Fitting a minibinder to an SGNH/GDSL hydrolase

The chemical problem at this site was to cover exposed hydrocarbon while satisfying the polar groups around it. The target, an SGNH/GDSL hydrolase family protein from Chitinophagia, presented methionine, leucine and isoleucine side chains among amides and carboxylates, which give up favorable contacts with water when a binder covers them. All structures and outcomes here were model predictions, and experiments might show something different.

The target sequence was: MKPYFFILFAFFVMACASPEDPTMDKQLWAFSPQNNQGNFDKALLPLLNNYQELLKGVAAADTAYIFNAAKTLIQLTDSFPAATITFKDSLLHEQVKQSLNNINAELQGLLAEQTLPALNMATHMVSIQFLNLLATVGYQEKNIYVFNVQDEKLEDGLIWFGWNKTATDPYHPSRKGEIVAQQLLQE

The 65-residue starting binder was: MSARRERLMKLLEAASRLAKERGKDRLEGDDIAEIERALGSPLDQNELRNANMMIQIFGEAARRR

Backbone model:
């Protein structure tokens, strides 16, 4: 089986038959272009900080901590000051509102879960909805690292994100996550 | 598990399978139609973004194996 993009003629310049550098496997997917102003990033920071608190609760298997973090996140998504934030593309107001509503909906579902595996799955879904929001508006305050770990029930494993290149797996704290994507600040 | 979460799980699984098994690096019209058929109704914009994100996350990993 041959990589067809890497066998093309010279008009397509070069075929790279097989890169061997495994660190290049963690190259970022393309987040959206820089469509936000600095006040959006600052307004989003309380949500992102409380998402990290949710992960902390999950890592500790502390259901009261998890539910409190989720309730705080729900309040923050409901009160997010989207109307006072200027976007370069005015259509982003509605997309951000919809993304926040989707995060809220996953958090409401999380509050209904009664087992730690179900809370892990719900946290995974919350993580995906947060990443959807970040990819839509392009967060530019911090580097973002996306991690994946194997899971016995979910074929693709569980996902979370954070600020640091290394992270303890919140779903199984004796393990480390593998970086599967990242968005780095442009210097 | 709610019907909304179950649908989201099916969406993410279908998108990941496109990336891993078919080597897709983006969604095309036939891929979207395939996912919609599996889910039983059209995708909204958020669902399209979720599916595209999964393809980007898992498509690169699949191509490097």
């Amino acid at each position: 089986m041959k990589p067809y993009f890497f066998i093309l003629f010279a008009f397509f310049v070069m075929a790279c038959a097989s890169p061997e550098d495994p660190t290049m496997d963690k190259q970022l997917w393309a987040f959206s272009p820089q469509n936000n102003q600095g006040n959006f990033d600052k307004a989003l920071l309380p949500l992102l900080n409380n998402y990290q608190e949710l992960l902390k609760g999950v890592a500790a298997a502390d259901t009261a901590y998890i539910f409190n973090a989720a309730k705080t996140l729900i309040q923050l998504t409901d009160s997010f000051p989207a109307a006072t934030i200027t976007f370069k593309d005015s259509l982003l107001h509605e997309q951000v509102k919809q993304s926040l509503n989707n995060i809220n909906a996953e958090l409401q579902g999380l509050l209904a879960e009664q087992t730690l595996p179900a809370l892990n799955m719900a946290t995974h879904m919350v993580s995906i909805q947060f990443l959807n929001l970040l990819a839509t508006v392009g967060y530019q305050e911090k580097n973002i690292y996306v991690f994946n770990v194997q899971d016995e029930k979910l074929e693709d494993g569980l996902i979370w994100f954070g600020w640091n290149k290394t992270a303890t797996d919140p779903y199984h704290p004796s393990r480390k996550g593998e970086i599967v994507a990242q968005q780095l600040l442009q210097e | 598990m709610s019907a909304r979460r179950e649908r989201l799980m099916k969406l993410l699984e279908a998108a990941s399978r496109l990336a891993k098994e078919r080597g897709k690096d983006r969604l095309e019209g036939d891929d979207i139609a395939e996912i919609e058929r599996a889910l039983g109704s059209p995708l909204d914009q958020n669902e399209l973004r979720n599916a595209n994100m999964m393809i980007q996350i898992f498509g690169e990993a699949a191509r490097r194996r």

The binder's first helix lay across target Met125, with salt bridges toward either end. Its third helix hydrogen-bonded to target Asn132 and continued over nonpolar residues including Ile159 and Val180. Each candidate carried one change to the binder and was compared with the baseline, the best design up to that point.

The first candidate, Asn46Ser in the third helix, scored level with the baseline and was not kept. Asparagine had bonded to target Asn132 through its own backbone. Serine preserved that bond, reached target Asn102 with another and rested against Gln98. A backbone interaction can survive a side-chain swap, which may explain the tolerance.

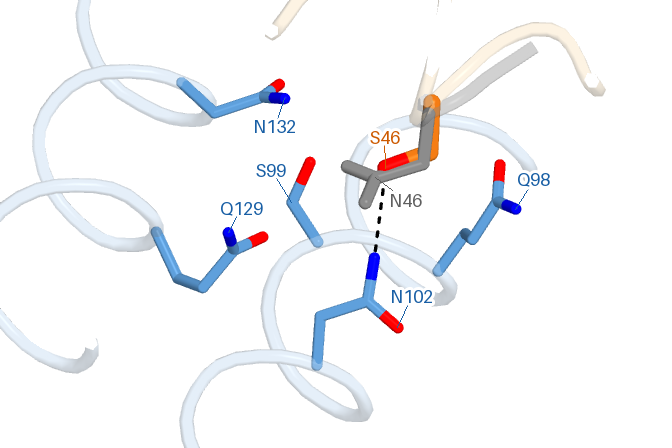
Asn46Ser beside target Gln98, Asn102 and Asn132, with the old side chain gray, the new one orange and target residues blue. Each close-up shows one of several predicted models, with close polar atoms joined by dashes; the text follows the consensus of the predictions, so the two can differ.

Arg63Gln, near the end of the same helix, scored below the baseline. Neither side chain held a lasting contact with the target, and binder Met53 even gained one with target Ile128. The change removed a positive charge, but the contacts did not explain the loss.

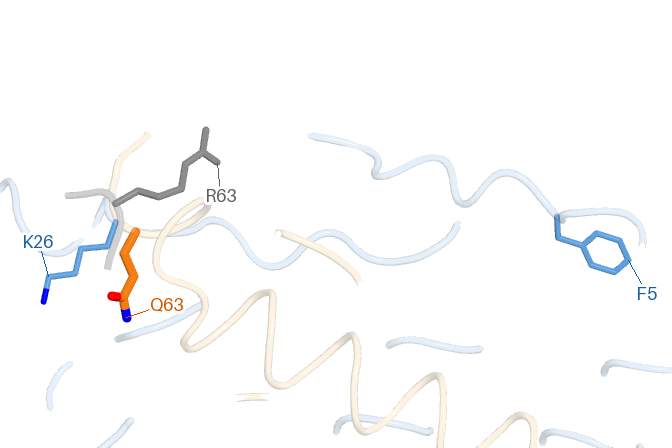
Arg63Gln with target Phe5 and Lys26.

Glu60Asp was predicted to destabilize the complex. Glutamate had only grazed target Met24, and aspartate only grazed Asp25 and Lys26. Aspartate is less comfortable in a helix, so the cost may have arisen within the binder.

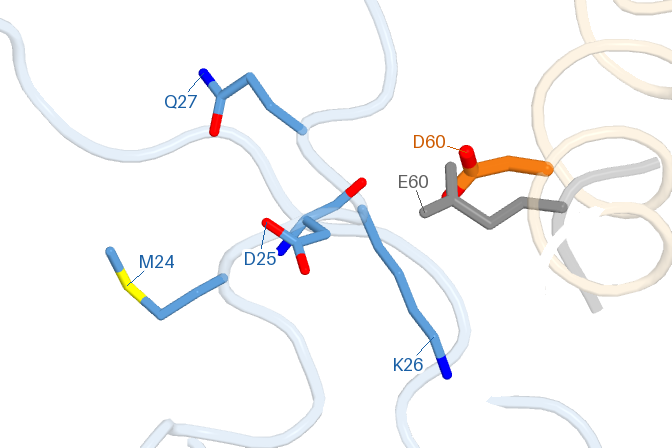
Glu60Asp near target Met24, Asp25 and Lys26.

In the first helix, Arg4Lys scored below the baseline. Arginine had rested on target Ala105 and formed a salt bridge with Glu106, whereas lysine merely brushed Asn102. The charge was unchanged, suggesting that arginine's reach and broad guanidinium group mattered in this pose.

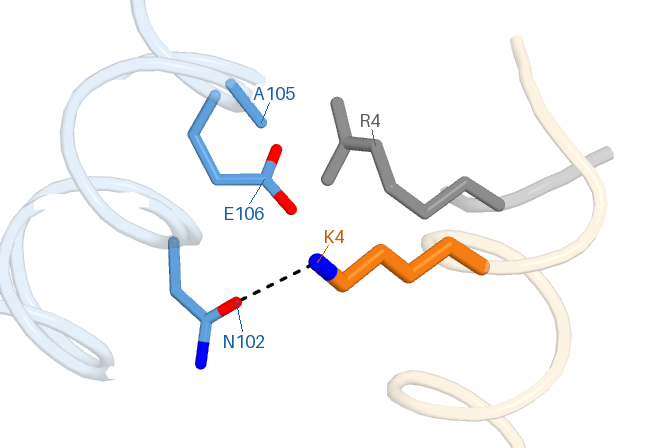
Arg4Lys beside target Asn102, Ala105 and Glu106.

Ile57Val, in the third helix, fell far below the baseline. Isoleucine had packed against target Trp29 and Val180, and valine retained only Val180. Binder Asn46, Arg49 and Asn50 also lost their hydrogen bonds to target Asn132. Removing a single carbon apparently disturbed the seating of the helix several turns away.

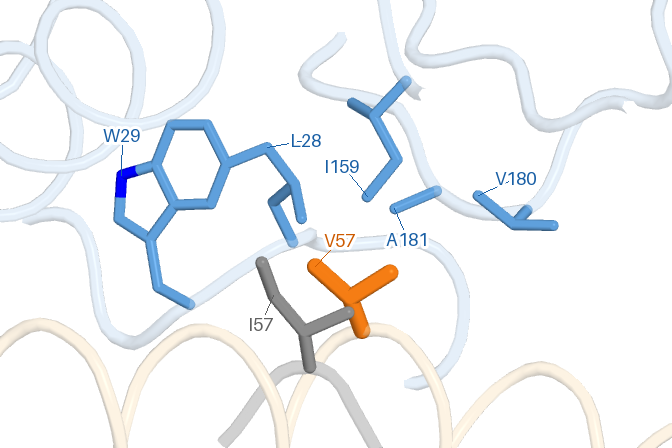
Ile57Val among target Trp29, Ile159 and Val180.

At the same position, Ile57Asn was predicted to destabilize the complex severely. The model could no longer place the binder reliably, so no new contacts could be read. An amide is a poor partner for the hydrocarbon of target Trp29 and Val180, and together with valine it suggested a need for both bulk and nonpolar character.

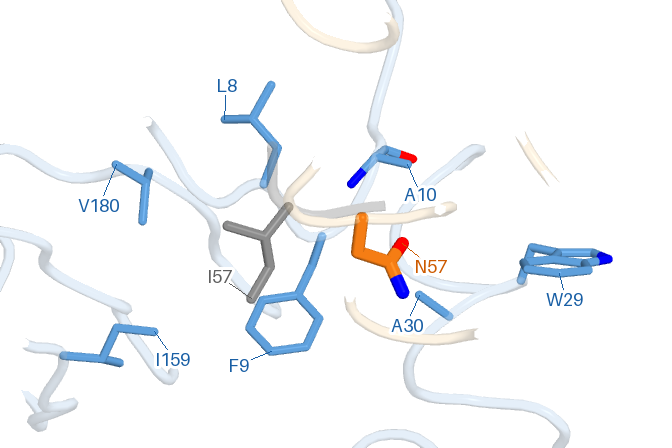
Ile57Asn with target Trp29, Ile159 and Val180.

Next door, Phe58Asp scored far below the baseline. The phenyl ring had lain against target Asp156 and Ile159, while the aspartate candidate had no dependable binding pose. Losing the ring and bringing a negative charge toward Asp156 were both plausible causes.

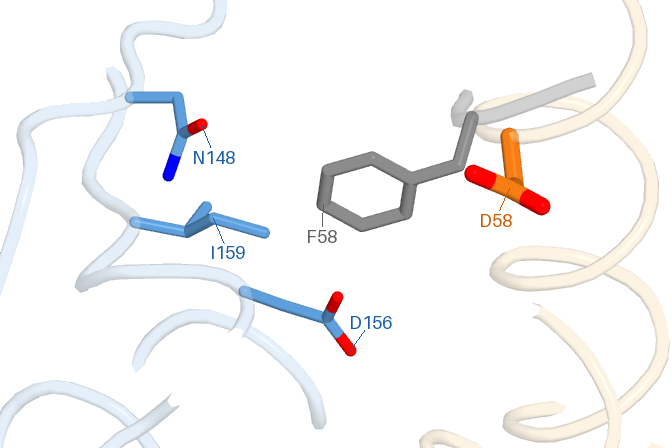
Phe58Asp laid onto the earlier design's pose, with target Asn148, Asp156 and Ile159.

Back in the first helix, Met9Glu scored below the baseline. Methionine had touched both target Met121 and Met125, and glutamate touched only Met125. A carboxylate was probably costly to hold against this greasy surface.

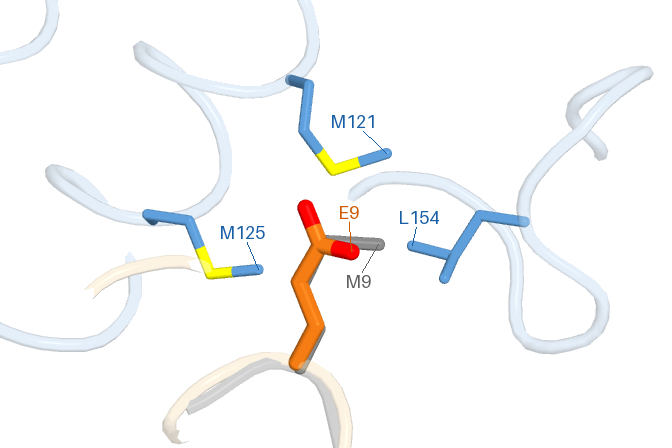
Met9Glu beside target Met121 and Met125.

Asn50Asp, in the third helix, was predicted to stabilize the complex and became the new baseline. Asparagine had hydrogen-bonded to target Asn132, and aspartate engaged both Asn132 and Gln129. Nearby, binder Asp44 gained a hydrogen bond to target Gln98, and binder Asn46 settled against that same residue. A carboxylate accepts hydrogen bonds well, so it likely suited this cluster of amide donors.

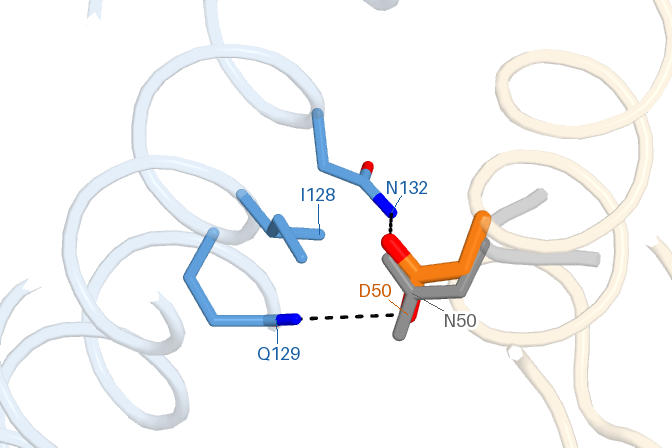
Asn50Asp with target Ile128, Gln129 and Asn132.

On that new baseline, Met54Tyr left the score essentially unchanged and was not adopted. Methionine had made only glancing contact with target Ile159, while tyrosine packed against Ile128 and Asp156 and hydrogen-bonded to the latter. Other bonds were reshuffled: binder Arg4 traded target Asn102 for Gln129, and binder Asp44 and Arg49 lost their bonds to Gln98 and Gln95. The gains and losses may have cancelled.

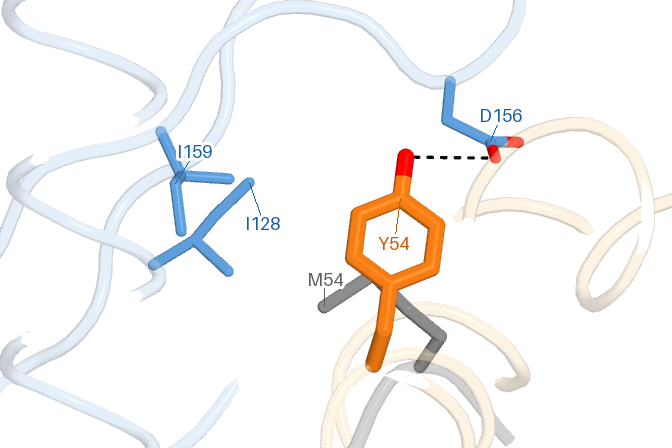
Met54Tyr among target Ile128, Asp156 and Ile159.

Gln56Phe, also in the third helix, was predicted to destabilize the complex. In this baseline, glutamine rested on target Leu28, and the ring extended that contact to Gln27, Trp29 and Ala181. The contacts offered no clear reason for the decline, a reminder that touching more of the target need not improve a design.

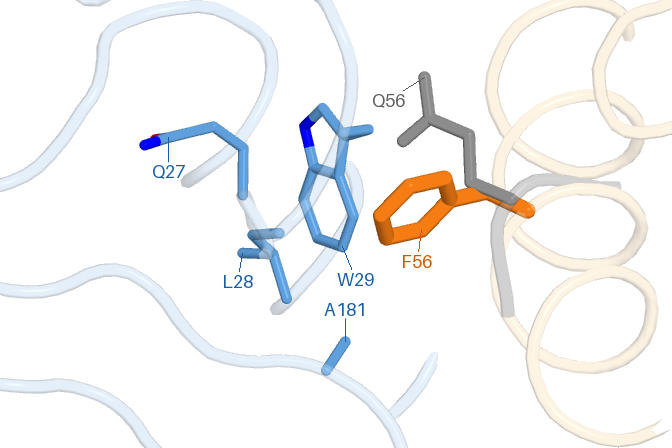
Gln56Phe beside target Gln27, Leu28, Trp29 and Ala181.

Met9Ala scored far below the baseline. Methionine had packed on target Met125, which alanine scarcely reached. The binder shifted, and its Arg4 lost contact with target Asn102 and the salt bridge to Glu106. A methyl group was probably too little to support the first helix here.

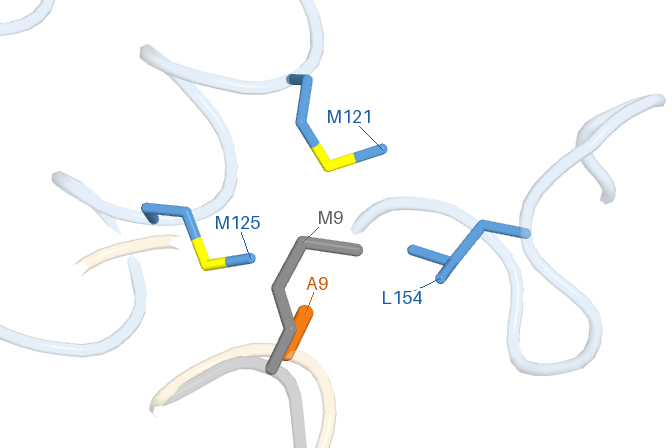
Met9Ala with target Met121, Met125 and Leu154.

The neighboring Leu8Gln was predicted to be strongly destabilizing. Leucine had packed against target Met125 and Gln129, and glutamine kept only Met125. Binder Asp44 and Asn46 also let go of target Gln98, and binder Arg49 lost its bond to Gln95. A flexible amide was presumably a poor substitute for branched hydrocarbon against methionine.

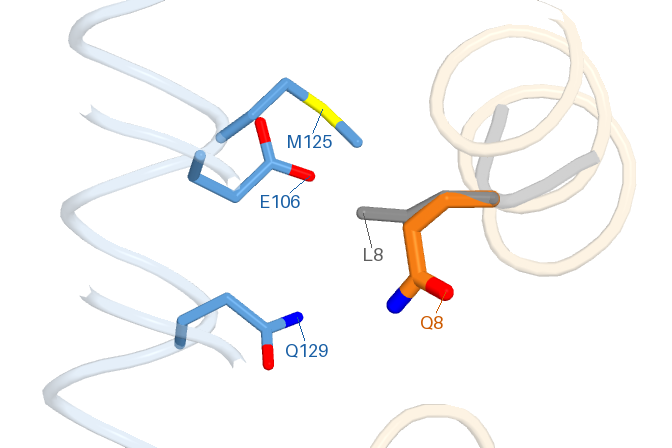
Leu8Gln beside target Glu106, Met125 and Gln129.

Ile57Asn, now combined with the retained Asp50, again scored far below the baseline. Isoleucine had been packing on target Val180, and asparagine once more left the binder's placement uncertain. The added hydrogen bonding along the helix evidently could not compensate.

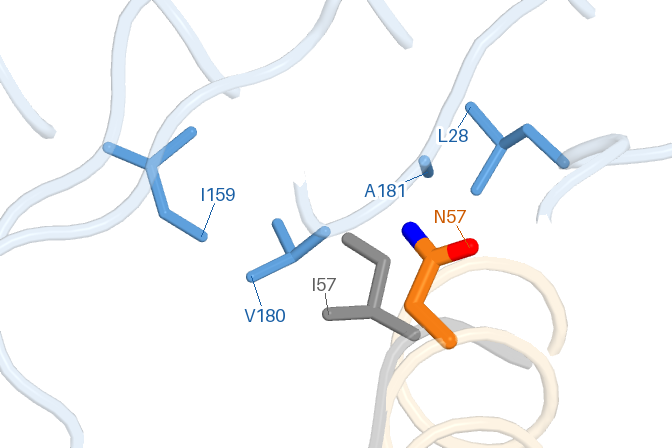
Ile57Asn laid onto the earlier design's pose, with target Leu28, Ile159 and Val180.

Met9Pro scored above the baseline and was carried forward. Proline packed on target Met125, as methionine had, but the pose shifted. Binder Arg5 gained packing against target Glu106 and Gly109, while binder Arg4 gave up its interactions with Asn102, Ala105 and Glu106 and bonded to Gln129. Proline usually disrupts helices, so this was unexpected. Its ring may have supplied the nonpolar contact that alanine lacked, without glutamate's charge, while reseating the helix.

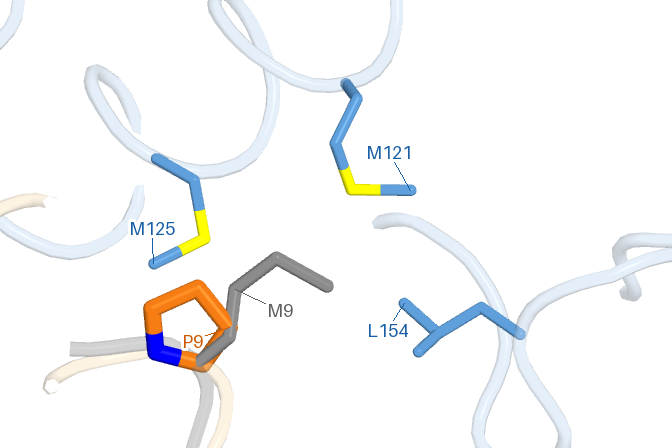
Met9Pro with target Met121, Met125 and Leu154.

From there, Arg5Ala was predicted to destabilize the complex greatly. Arginine had lain along target Glu106 and Gly109 and formed salt bridges with Glu106 and Glu113. With alanine, no trustworthy pose emerged. The long cationic side chain appeared to anchor the first helix to this acidic patch.

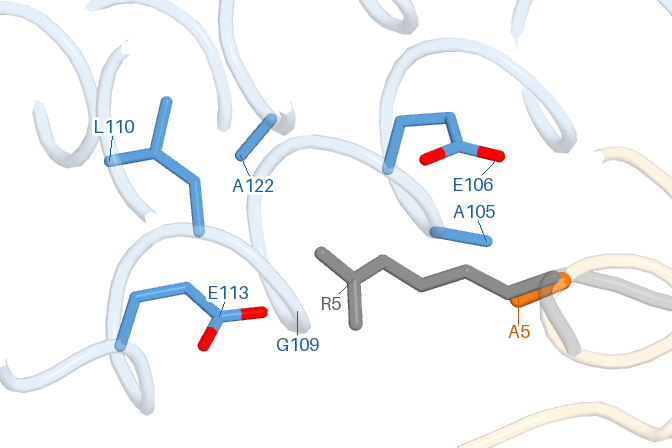
Arg5Ala laid onto the earlier design's pose, with target Glu106, Gly109 and Glu113.

Phe58Trp scored above the baseline and was kept. Phenylalanine had packed against target Asp156. Tryptophan maintained that packing and added hydrogen bonding to the loop backbone at Asp156 and Gly157, although binder Lys20 lost a salt bridge to target Glu155. The indole likely helped by offering both an aromatic face and an NH donor, neither of which aspartate had provided.

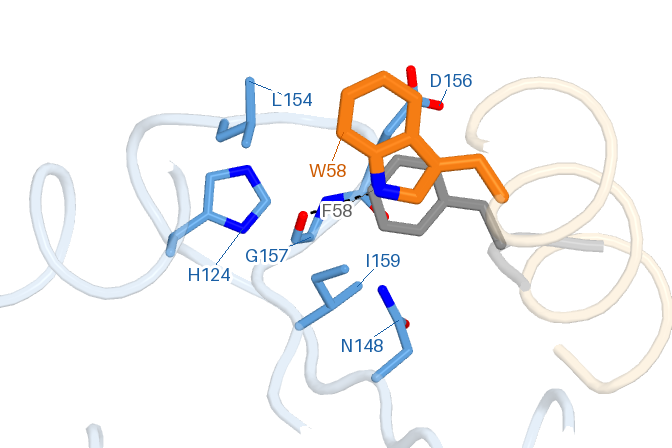
Phe58Trp beside target Asp156, Gly157 and Ile159.

The best design overall carried Met9Pro + Asn50Asp + Phe58Trp. It scored far above the starting binder, and its interface was predicted with confidence.

Its sequence was: MSARRERLPKLLEAASRLAKERGKDRLEGDDIAEIERALGSPLDQNELRDANMMIQIWGEAARRR

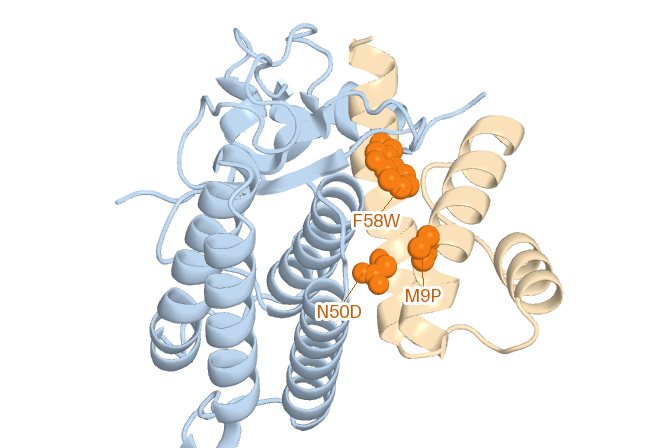
The final complex, with the target pale blue, the binder pale orange and the side chains that differ from the start as orange spheres.

For the binder's first helix, the predictions favored arginine at position 5 against target Glu106 and Glu113, and nonpolar cover for target Met125 from Leu8 and Pro9, alongside the untested Leu12. Arginine also outscored lysine at position 4, though that comparison preceded the shift in pose.

For the third helix, they favored a carboxylate at position 50 facing target Gln129 and Asn132, flanked by hydrogen bonds from binder Asn46 and Arg49. Position 57 called for isoleucine's nonpolar bulk, which finally rested on target Ile159, and position 58 for an aromatic ring able to donate a hydrogen bond to the backbone around target Asp156.

The predictions weighed against trimming binder positions 5, 9 or 57 to alanine or valine as tried here, putting polar side chains on the nonpolar contacts at 8, 9 and 57, and bringing an acid toward target Asp156. Added rings at 54 and 56 brought no benefit, and even the peripheral Glu60 and Arg63 were better left alone.